User: The target is the bacterial phosphocarrier protein HPr: MAENIKDIEVEIKNADGLHMRPAMQFVDIASKYDSGITVSNGESTVDAKSIMQVTMLAATCGTRLQIHIEGEDAEDAAEDLRQLVEDKMFDEPAGAPSGDDGRNN

The starting binder is a nanobody: EVQLVESGGGLVQPGGSLTLSCAASGSISRFDVMAWYRQAPGKKRELVAGILSDGTTQYMDSVKGRFTISRDNAKNSVYLQMNSLRAEDTAVYYCAAFRRTVDGIVDYWGQGTLVTVSS

The two are predicted to dock like this:
Amino acid sequence: MAENIKDIEVEIKNADGLHMRPAMQFVDIASKYDSGITVSNGESTVDAKSIMQVTMLAATCGTRLQIHIEGEDAEDAAEDLRQLVEDKMFDEPAGAPSGDDGRNN
Amino acid sequence: EVQLVESGGGLVQPGGSLTLSCAASGSISRFDVMAWYRQAPGKKRELVAGILSDGTTQYMDSVKGRFTISRDNAKNSVYLQMNSLRAEDTAVYYCAAFRRTVDGIVDYWGQGTLVTVSS
């Protein structure tokens, strides 16, 4: 059942943040995997397989999300989600650095 | 192209109820998600409730137990039943629809209906 645990941190890098369109993409990737997946913005933790919960995180550009993955396919799920968020940036334009860290990184 | 038209907004006292309707000019069975958003003056538009094509619903925490989203594919309509209304629910409410395509996700928006909760 929960034979593997992966915890990763990703940063939202697209200008418009985690609105409905990116949320649908995120959920599509998460739903490919049998693992249980949760996402936290530090204040709320939601089910990564629920479009509405993911969208309601309302994460802006520059927000760091903690993704907790438990299951046999957790490593594959973690890499796919990391690529979507950080490498592909939900296929949306990159944003200016947010004010969260105050630095352009 | 598909048009969404909201109706049912108005002035209501705290504790009251309203039913919002969203009529689509075409079939709503094509949409992967339909949702209600709201925007109060000076605030960001926020997601209130959504309904997926399989009938699954989700709600923002502050409206759970008070609001109910539903859809009627035969009438190409989506509804938001709002009960136990509070002053903080005052906003322009927008119907939105989202459809997956080969080139990404396309969204459609109505022009909004005003809900005012005031004594």

Where do they meet?

Model: On a helical, methionine-rich face of HPr. With each chain numbered sequentially, binder Val33 in CDR1 lies against target Met20, Met24 and Ile51. CDR2 covers target Ile51 and Met52, framework Leu47 meets target Met20 and Met56, and CDR3 spans target Met20, Arg21, Met24 and Asp28. None of these binders has been made or assayed; all structures and binding effects are predictions.

User: Each step mutates the reference, the best design so far. What does R30I+R99L+I105V do to the start?

Model: Binder Ile105 touches target Arg21 and Met24, while binder Arg30 and Arg99 have no steady partner. The mutations are predicted to impair binding. No reliable pose emerges, so lost packing from the shorter valine is only a guess.

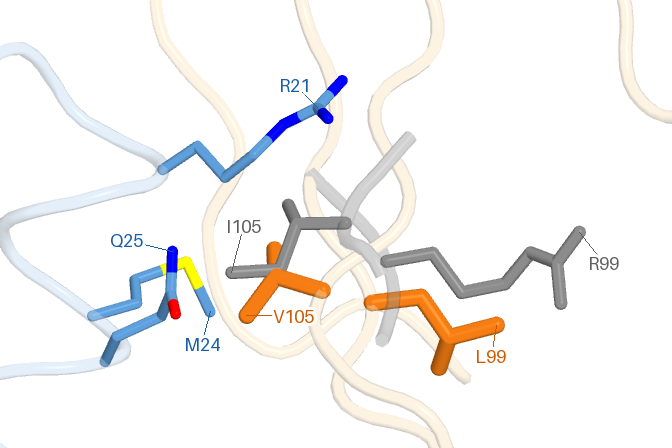
I105V and R99L near target Arg21, Met24 and Gln25, with old side chains gray, new ones orange and target residues blue. The close-ups each come from a single predicted structure, whose polar contacts are dashed; only those that persist from model to model count as bonds in the text.

User: What about Q58I+R100Y?

Model: Binder Gln58 touches target Met52, and binder Arg100 lies on target Met24 and forms a salt bridge with Asp28. Predicted binding is much weaker. Tyrosine cannot keep that charge pair, but without a dependable structure the cause stays open.

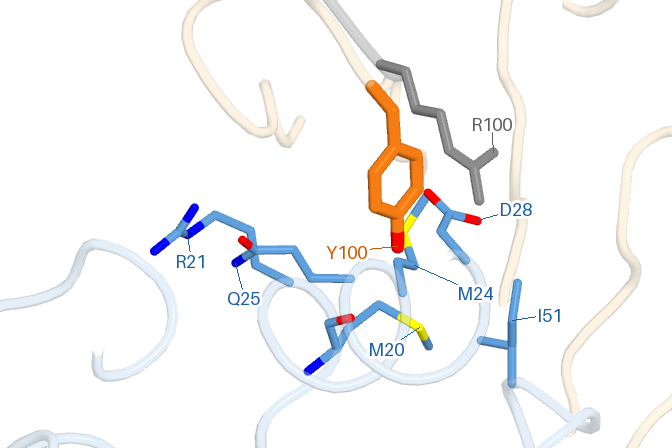
R100Y laid onto the reference pose, near target Met24 and Asp28.

User: And L52D+Q58I?

Model: Binder Leu52 touches target Ile51 and Met52, sharing the latter with binder Gln58. This is predicted to improve binding and becomes the reference. Binder Asp52 keeps only target Met52, which binder Val33 and Thr56 now also meet. Binder Ile58 reaches target Met52, Thr55 and Met56. Wider nonpolar coverage may help, though neither mutation is isolated.

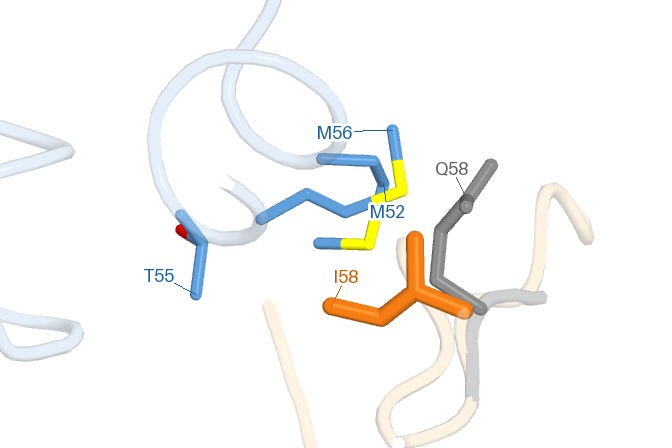
Q58I by target Met52, Thr55 and Met56, with the old binder laid onto the new pose.

User: How does V33E+D52M fare?

Model: Binder Val33 sits among target Met20, Met24, Ile51 and Met52, and binder Asp52 touches that last methionine. The modelled interaction gets weaker. The pose shifts: binder Glu33 hydrogen-bonds to target Ser50 and the backbone of Ile51 and Met52, while the new methionine meets target Gln53. A carboxylate probably suits the valine's greasy site poorly and finds polar partners elsewhere.

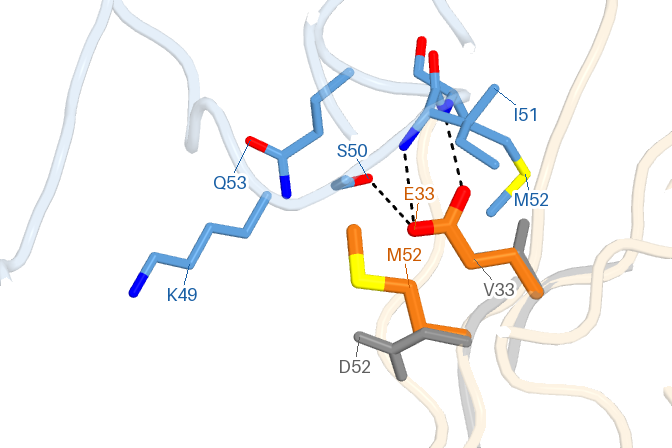
V33E and D52M by target Ser50 through Gln53, with the old binder laid onto the new pose.

User: What about V33W+G50F?

Model: Binder Val33 occupies that nonpolar cluster, and binder Gly50 grazes target Met52. The pair is expected to hurt badly. The binder cannot be placed reliably, perhaps because there is no room for two large rings.

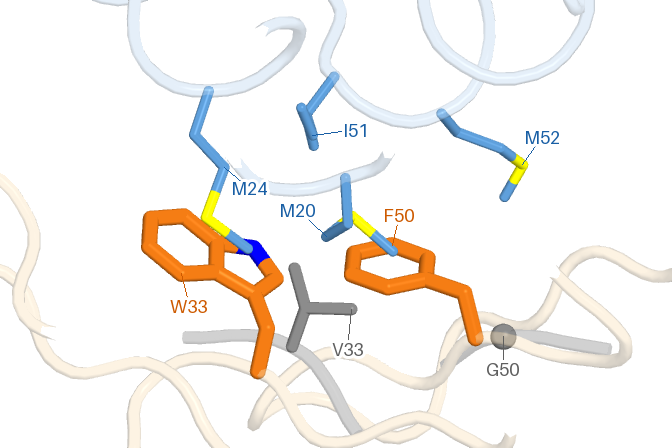
V33W and G50F near target Met20, Met24, Ile51 and Met52.

User: And V33I+G50I+R100K?

Model: These replace the same two residues plus binder Arg100, the partner of target Asp28. The variant is predicted to bind far more weakly, and its pose is uncertain. Lysine keeps the charge, so crowding at binder positions 33 and 50 is plausible but unproven.

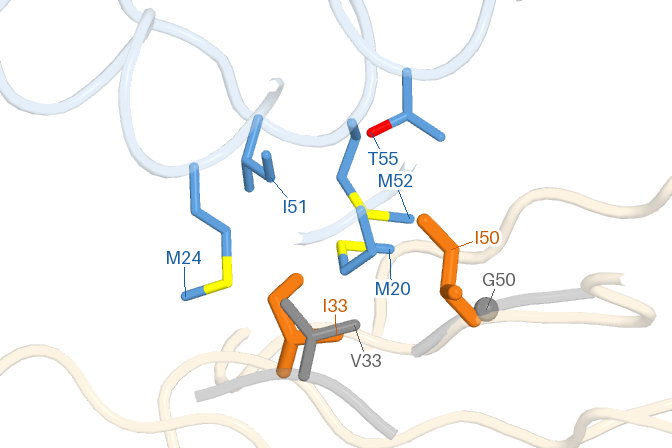
V33I and G50I near target Met20, Met24, Ile51 and Met52.

User: What does F98L+I105N do?

Model: Binder Phe98 rests on target Met20 and Met24, and binder Ile105 on target Arg21 and Met24. Predicted binding is much weaker, with no settled pose. Methionines pack well against aromatic and aliphatic groups, and both mutations may strip such cover from target Met24.

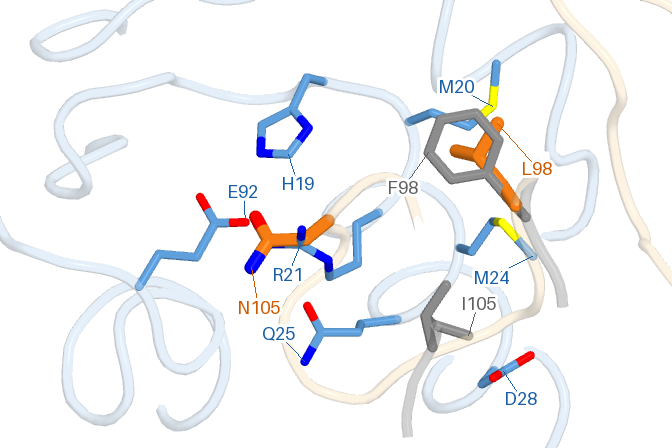
F98L and I105N laid onto the reference pose, near target Met20, Arg21 and Met24.

User: How about D52L+R100L?

Model: Binder Asp52 touches target Met52, and binder Arg100 touches target Met24 and Asp28. This is predicted to impair binding severely. No trustworthy complex results; losing the salt bridge without another polar contact may contribute.

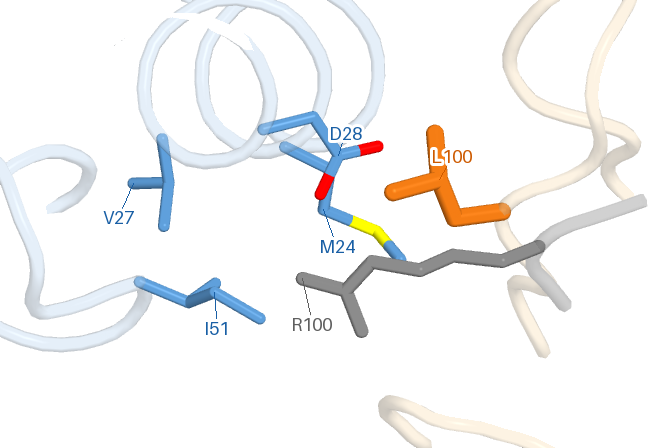
R100L laid onto the reference pose, near target Met24, Val27 and Asp28.

User: And I58Q+D107L?

Model: Binder Ile58 covers target Met52, Thr55 and Met56, and binder Asp107 forms a salt bridge with target Arg21. The modelled interaction gets much weaker. In a shifted pose, binder Gln58 meets target Met52 and Gln53, and binder Leu107 meets target Met20 and Met24. The lost charge pair may have helped orient the binder.

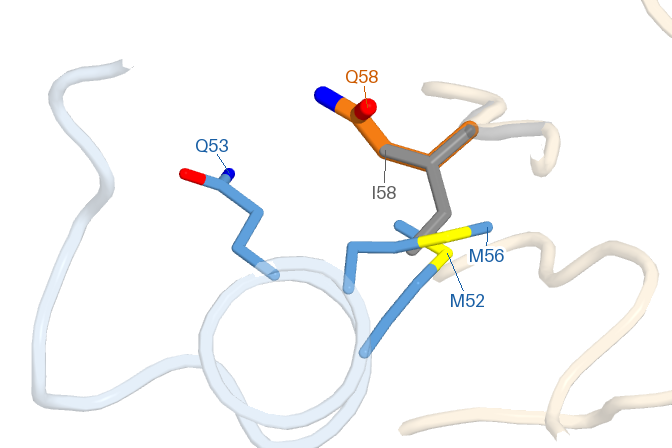
I58Q by target Met52, Gln53 and Met56, with the old binder laid onto the new pose.

User: What about I105L+D107E?

Model: Both old residues contact target Arg21, and the isoleucine also touches target Met24. The pair is expected to hurt. Binder Leu105 keeps those contacts and adds target Met20, but binder Leu47 loses that methionine and binder Glu107 has no steady partner. The salt bridge may depend on side-chain length as well as charge.

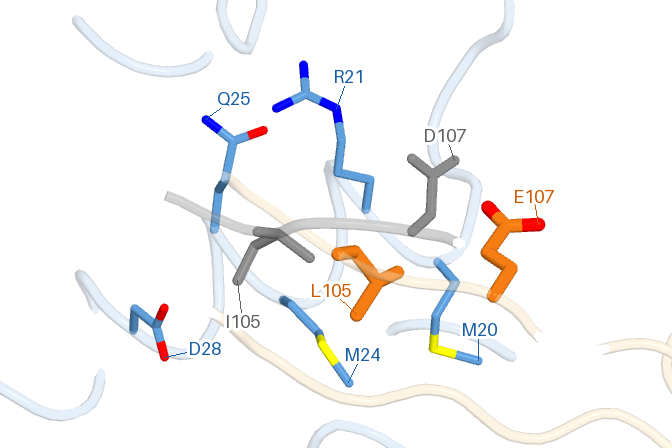
I105L and D107E near target Met20, Arg21 and Met24.

User: How does V33K+T56F+F98W fare?

Model: Binder Val33 and Phe98 share target Met20 and Met24, while binder Thr56 touches target Met52. Predicted binding is far weaker, and no clear arrangement emerges. A charge in the nonpolar cluster or the added bulk could be responsible.

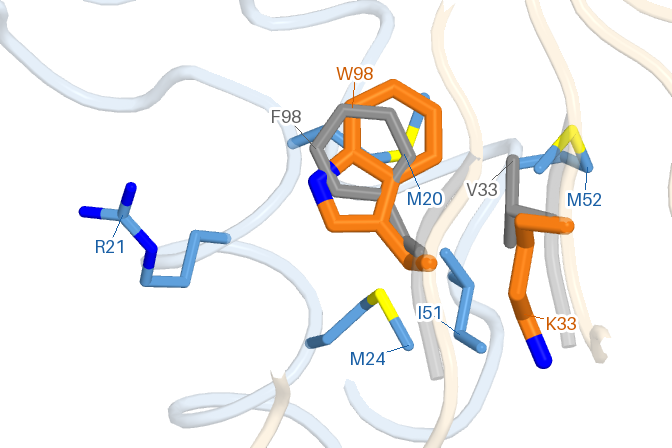
V33K and F98W laid onto the reference pose, near target Met20, Met24 and Ile51.

User: And D52M+I58V?

Model: Binder Asp52 and Ile58 both touch target Met52, and the isoleucine also reaches target Thr55 and Met56. Predicted binding is about unchanged, so the reference stays. Both new residues touch only target Met52. Binder Val33 loses target Ile51 and Met52, while binder Tyr37 gains a hydrogen bond to the backbone of target Met20, possibly offsetting the losses.

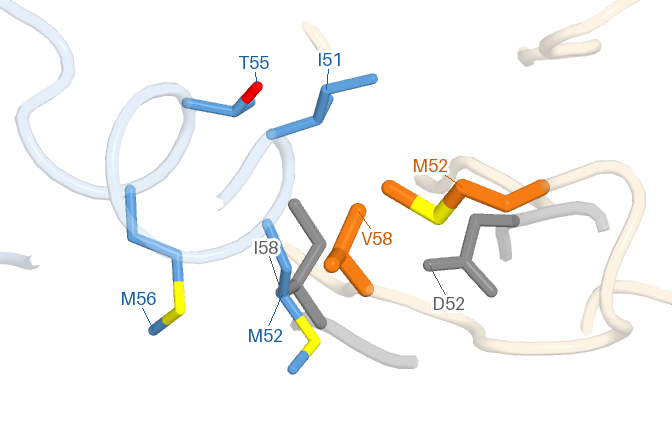
D52M and I58V near target Ile51, Met52, Thr55 and Met56.

User: What does I58Q+I105V+D107L do?

Model: Binder Ile58 lies on the patch around target Met52, and binder Ile105 and Asp107 engage target Arg21. The variant is predicted to bind much more weakly. Its placement is unresolved, perhaps because both ends of the interface are disturbed.

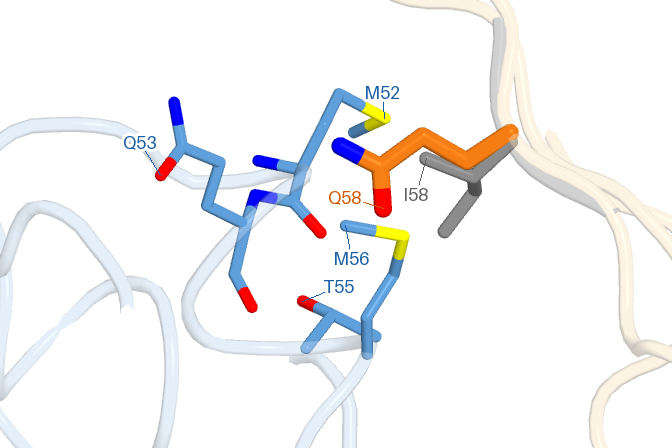
I58Q laid onto the reference pose, near target Met52, Thr55 and Met56.

User: How about T57M+I58T+R100Y?

Model: Binder Thr57 has no steady contact, Ile58 covers target Met52, Thr55 and Met56, and binder Arg100 meets target Met24 and Asp28. The modelled interaction gets much stronger, making this the reference. Binder Tyr100 hydrogen-bonds to the backbone of target Met24 and lies against target Met24, Asp28 and Ile51. Binder Thr58 touches target Met52, binder Met57 skims it, and binder Ile105 gains target Gln25.

The ring and hydrogen bond may outweigh the salt bridge. Yet R100Y also belongs to the much weaker prediction in step 2, so its context seems to matter.

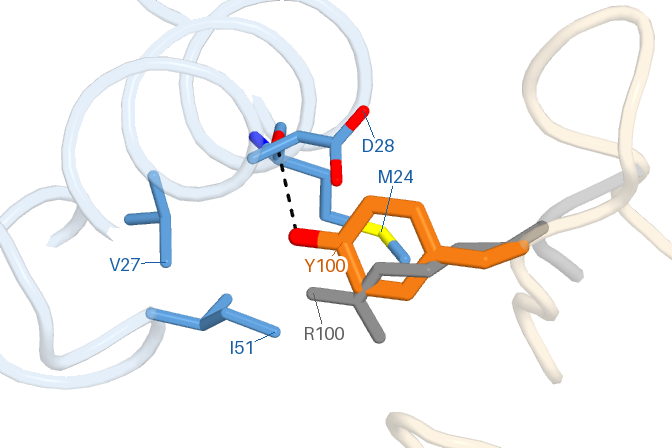
R100Y near target Met24, Val27, Asp28 and Ile51.

User: And Y100R+I105V?

Model: Binder Tyr100 has those contacts, while binder Ile105 touches target Arg21, Met24 and Gln25 and makes a backbone hydrogen bond with that arginine. The pair is predicted to impair binding greatly. Binder Arg100 touches only target Met24, without regaining the salt bridge, and binder Val105 loses target Gln25 and the hydrogen bond. Both losses may count.

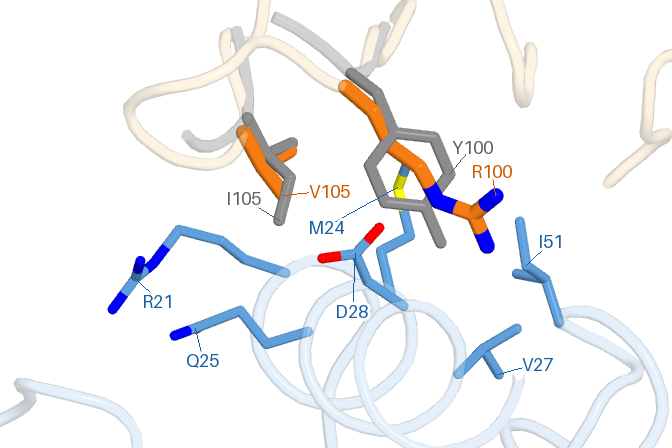
Y100R and I105V near target Arg21, Met24, Gln25 and Asp28.

User: What about T56A+F98Y?

Model: Binder Thr56 touches target Met52, and binder Phe98 touches target Met20 and Met24. This is expected to help and becomes the reference. Both new residues keep those partners, and binder Val33 regains target Met24. Packing may be snugger, but the contacts explain little.

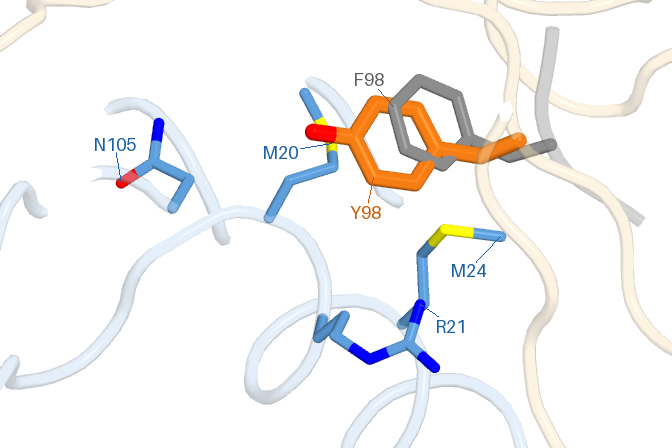
F98Y near target Met20, Arg21 and Met24.

User: How does Y98E+R99L+Y100R fare?

Model: Binder Tyr98 and Tyr100 both press on target Met24, which binder Arg99 only brushes. Predicted binding is far weaker, with no credible pose. Removing both rings probably leaves that methionine poorly covered.

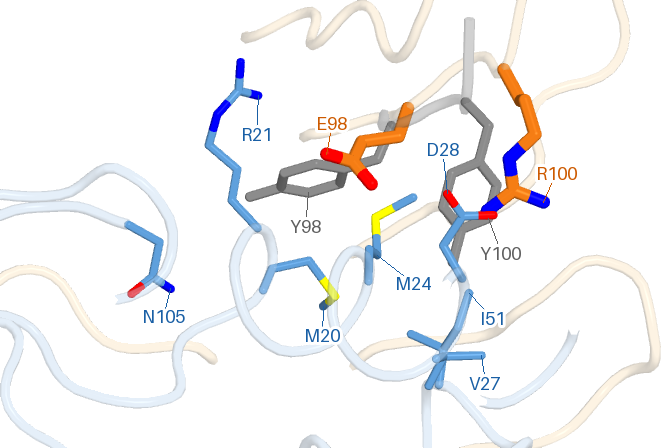
Y98E and Y100R laid onto the reference pose, near target Met20, Met24 and Asp28.

User: And D32V+Y98M?

Model: Binder Asp32 grazes target Met24, and binder Tyr98 rests on target Met20 and Met24. This is expected to hurt greatly. The geometry is uncertain, but a flexible chain may substitute poorly for a flat ring.

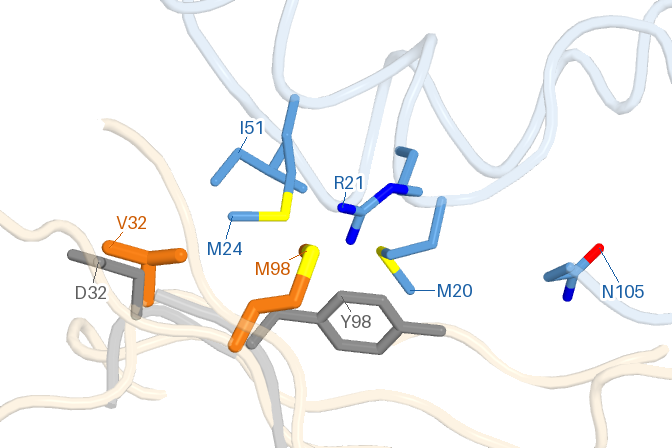
D32V and Y98M laid onto the reference pose, near target Met20 and Met24.

User: What does V106E+D107Y do?

Model: Binder Val106 lightly touches target Arg21, the salt-bridge partner of binder Asp107. The variant is predicted to bind much more weakly and has no reliable pose. Moving the acid one position along may fail to preserve the bridge.

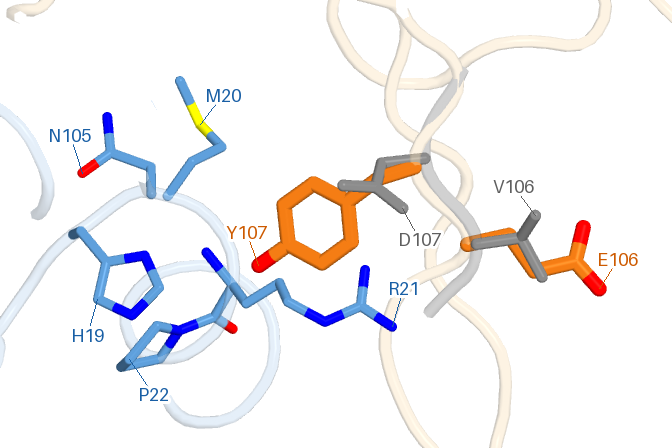
V106E and D107Y laid onto the reference pose, near target Met20, Arg21 and Pro22.

User: Which design is best overall?

Model: The one from step 16, which carries L52D+T56A+T57M+Q58T+F98Y+R100Y and is predicted to bind far more tightly than the start, with a confidently modelled interface: EVQLVESGGGLVQPGGSLTLSCAASGSISRFDVMAWYRQAPGKKRELVAGIDSDGAMTYMDSVKGRFTISRDNAKNSVYLQMNSLRAEDTAVYYCAAYRYTVDGIVDYWGQGTLVTVSS

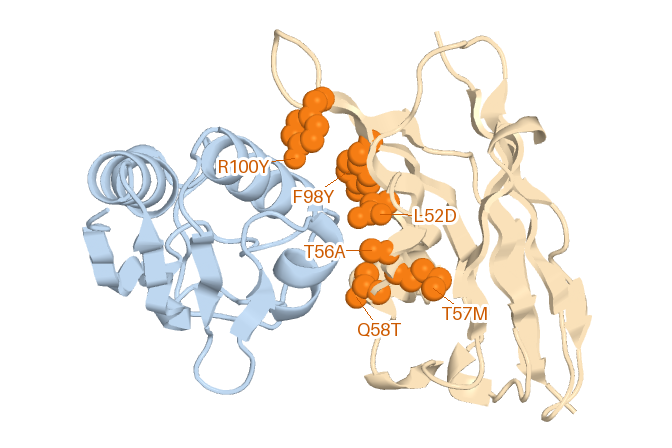
The final complex, with target pale blue, binder pale orange and side chains that differ from the start as orange spheres.

User: What does this target want from a binder?

Model: Every step combines mutations, so single-position preferences are inferences. The predictions favor close nonpolar cover of target Met20, Met24 and Ile51, supplied by a compact valine at binder position 33, phenylalanine or tyrosine at 98 and, with the final CDR2, a hydrogen-bonding tyrosine at 100. At target Arg21, they favor binder Ile105 for packing and Asp107 for a salt bridge. Binder positions 52, 56 and 58 surround target Met52 and accept more variety, with small side chains sufficing.

The predictions disfavor combinations that put charge or bulk at binder position 33, enlarge Gly50, remove or enlarge the ring at 98, or replace Ile105 or Asp107, even conservatively.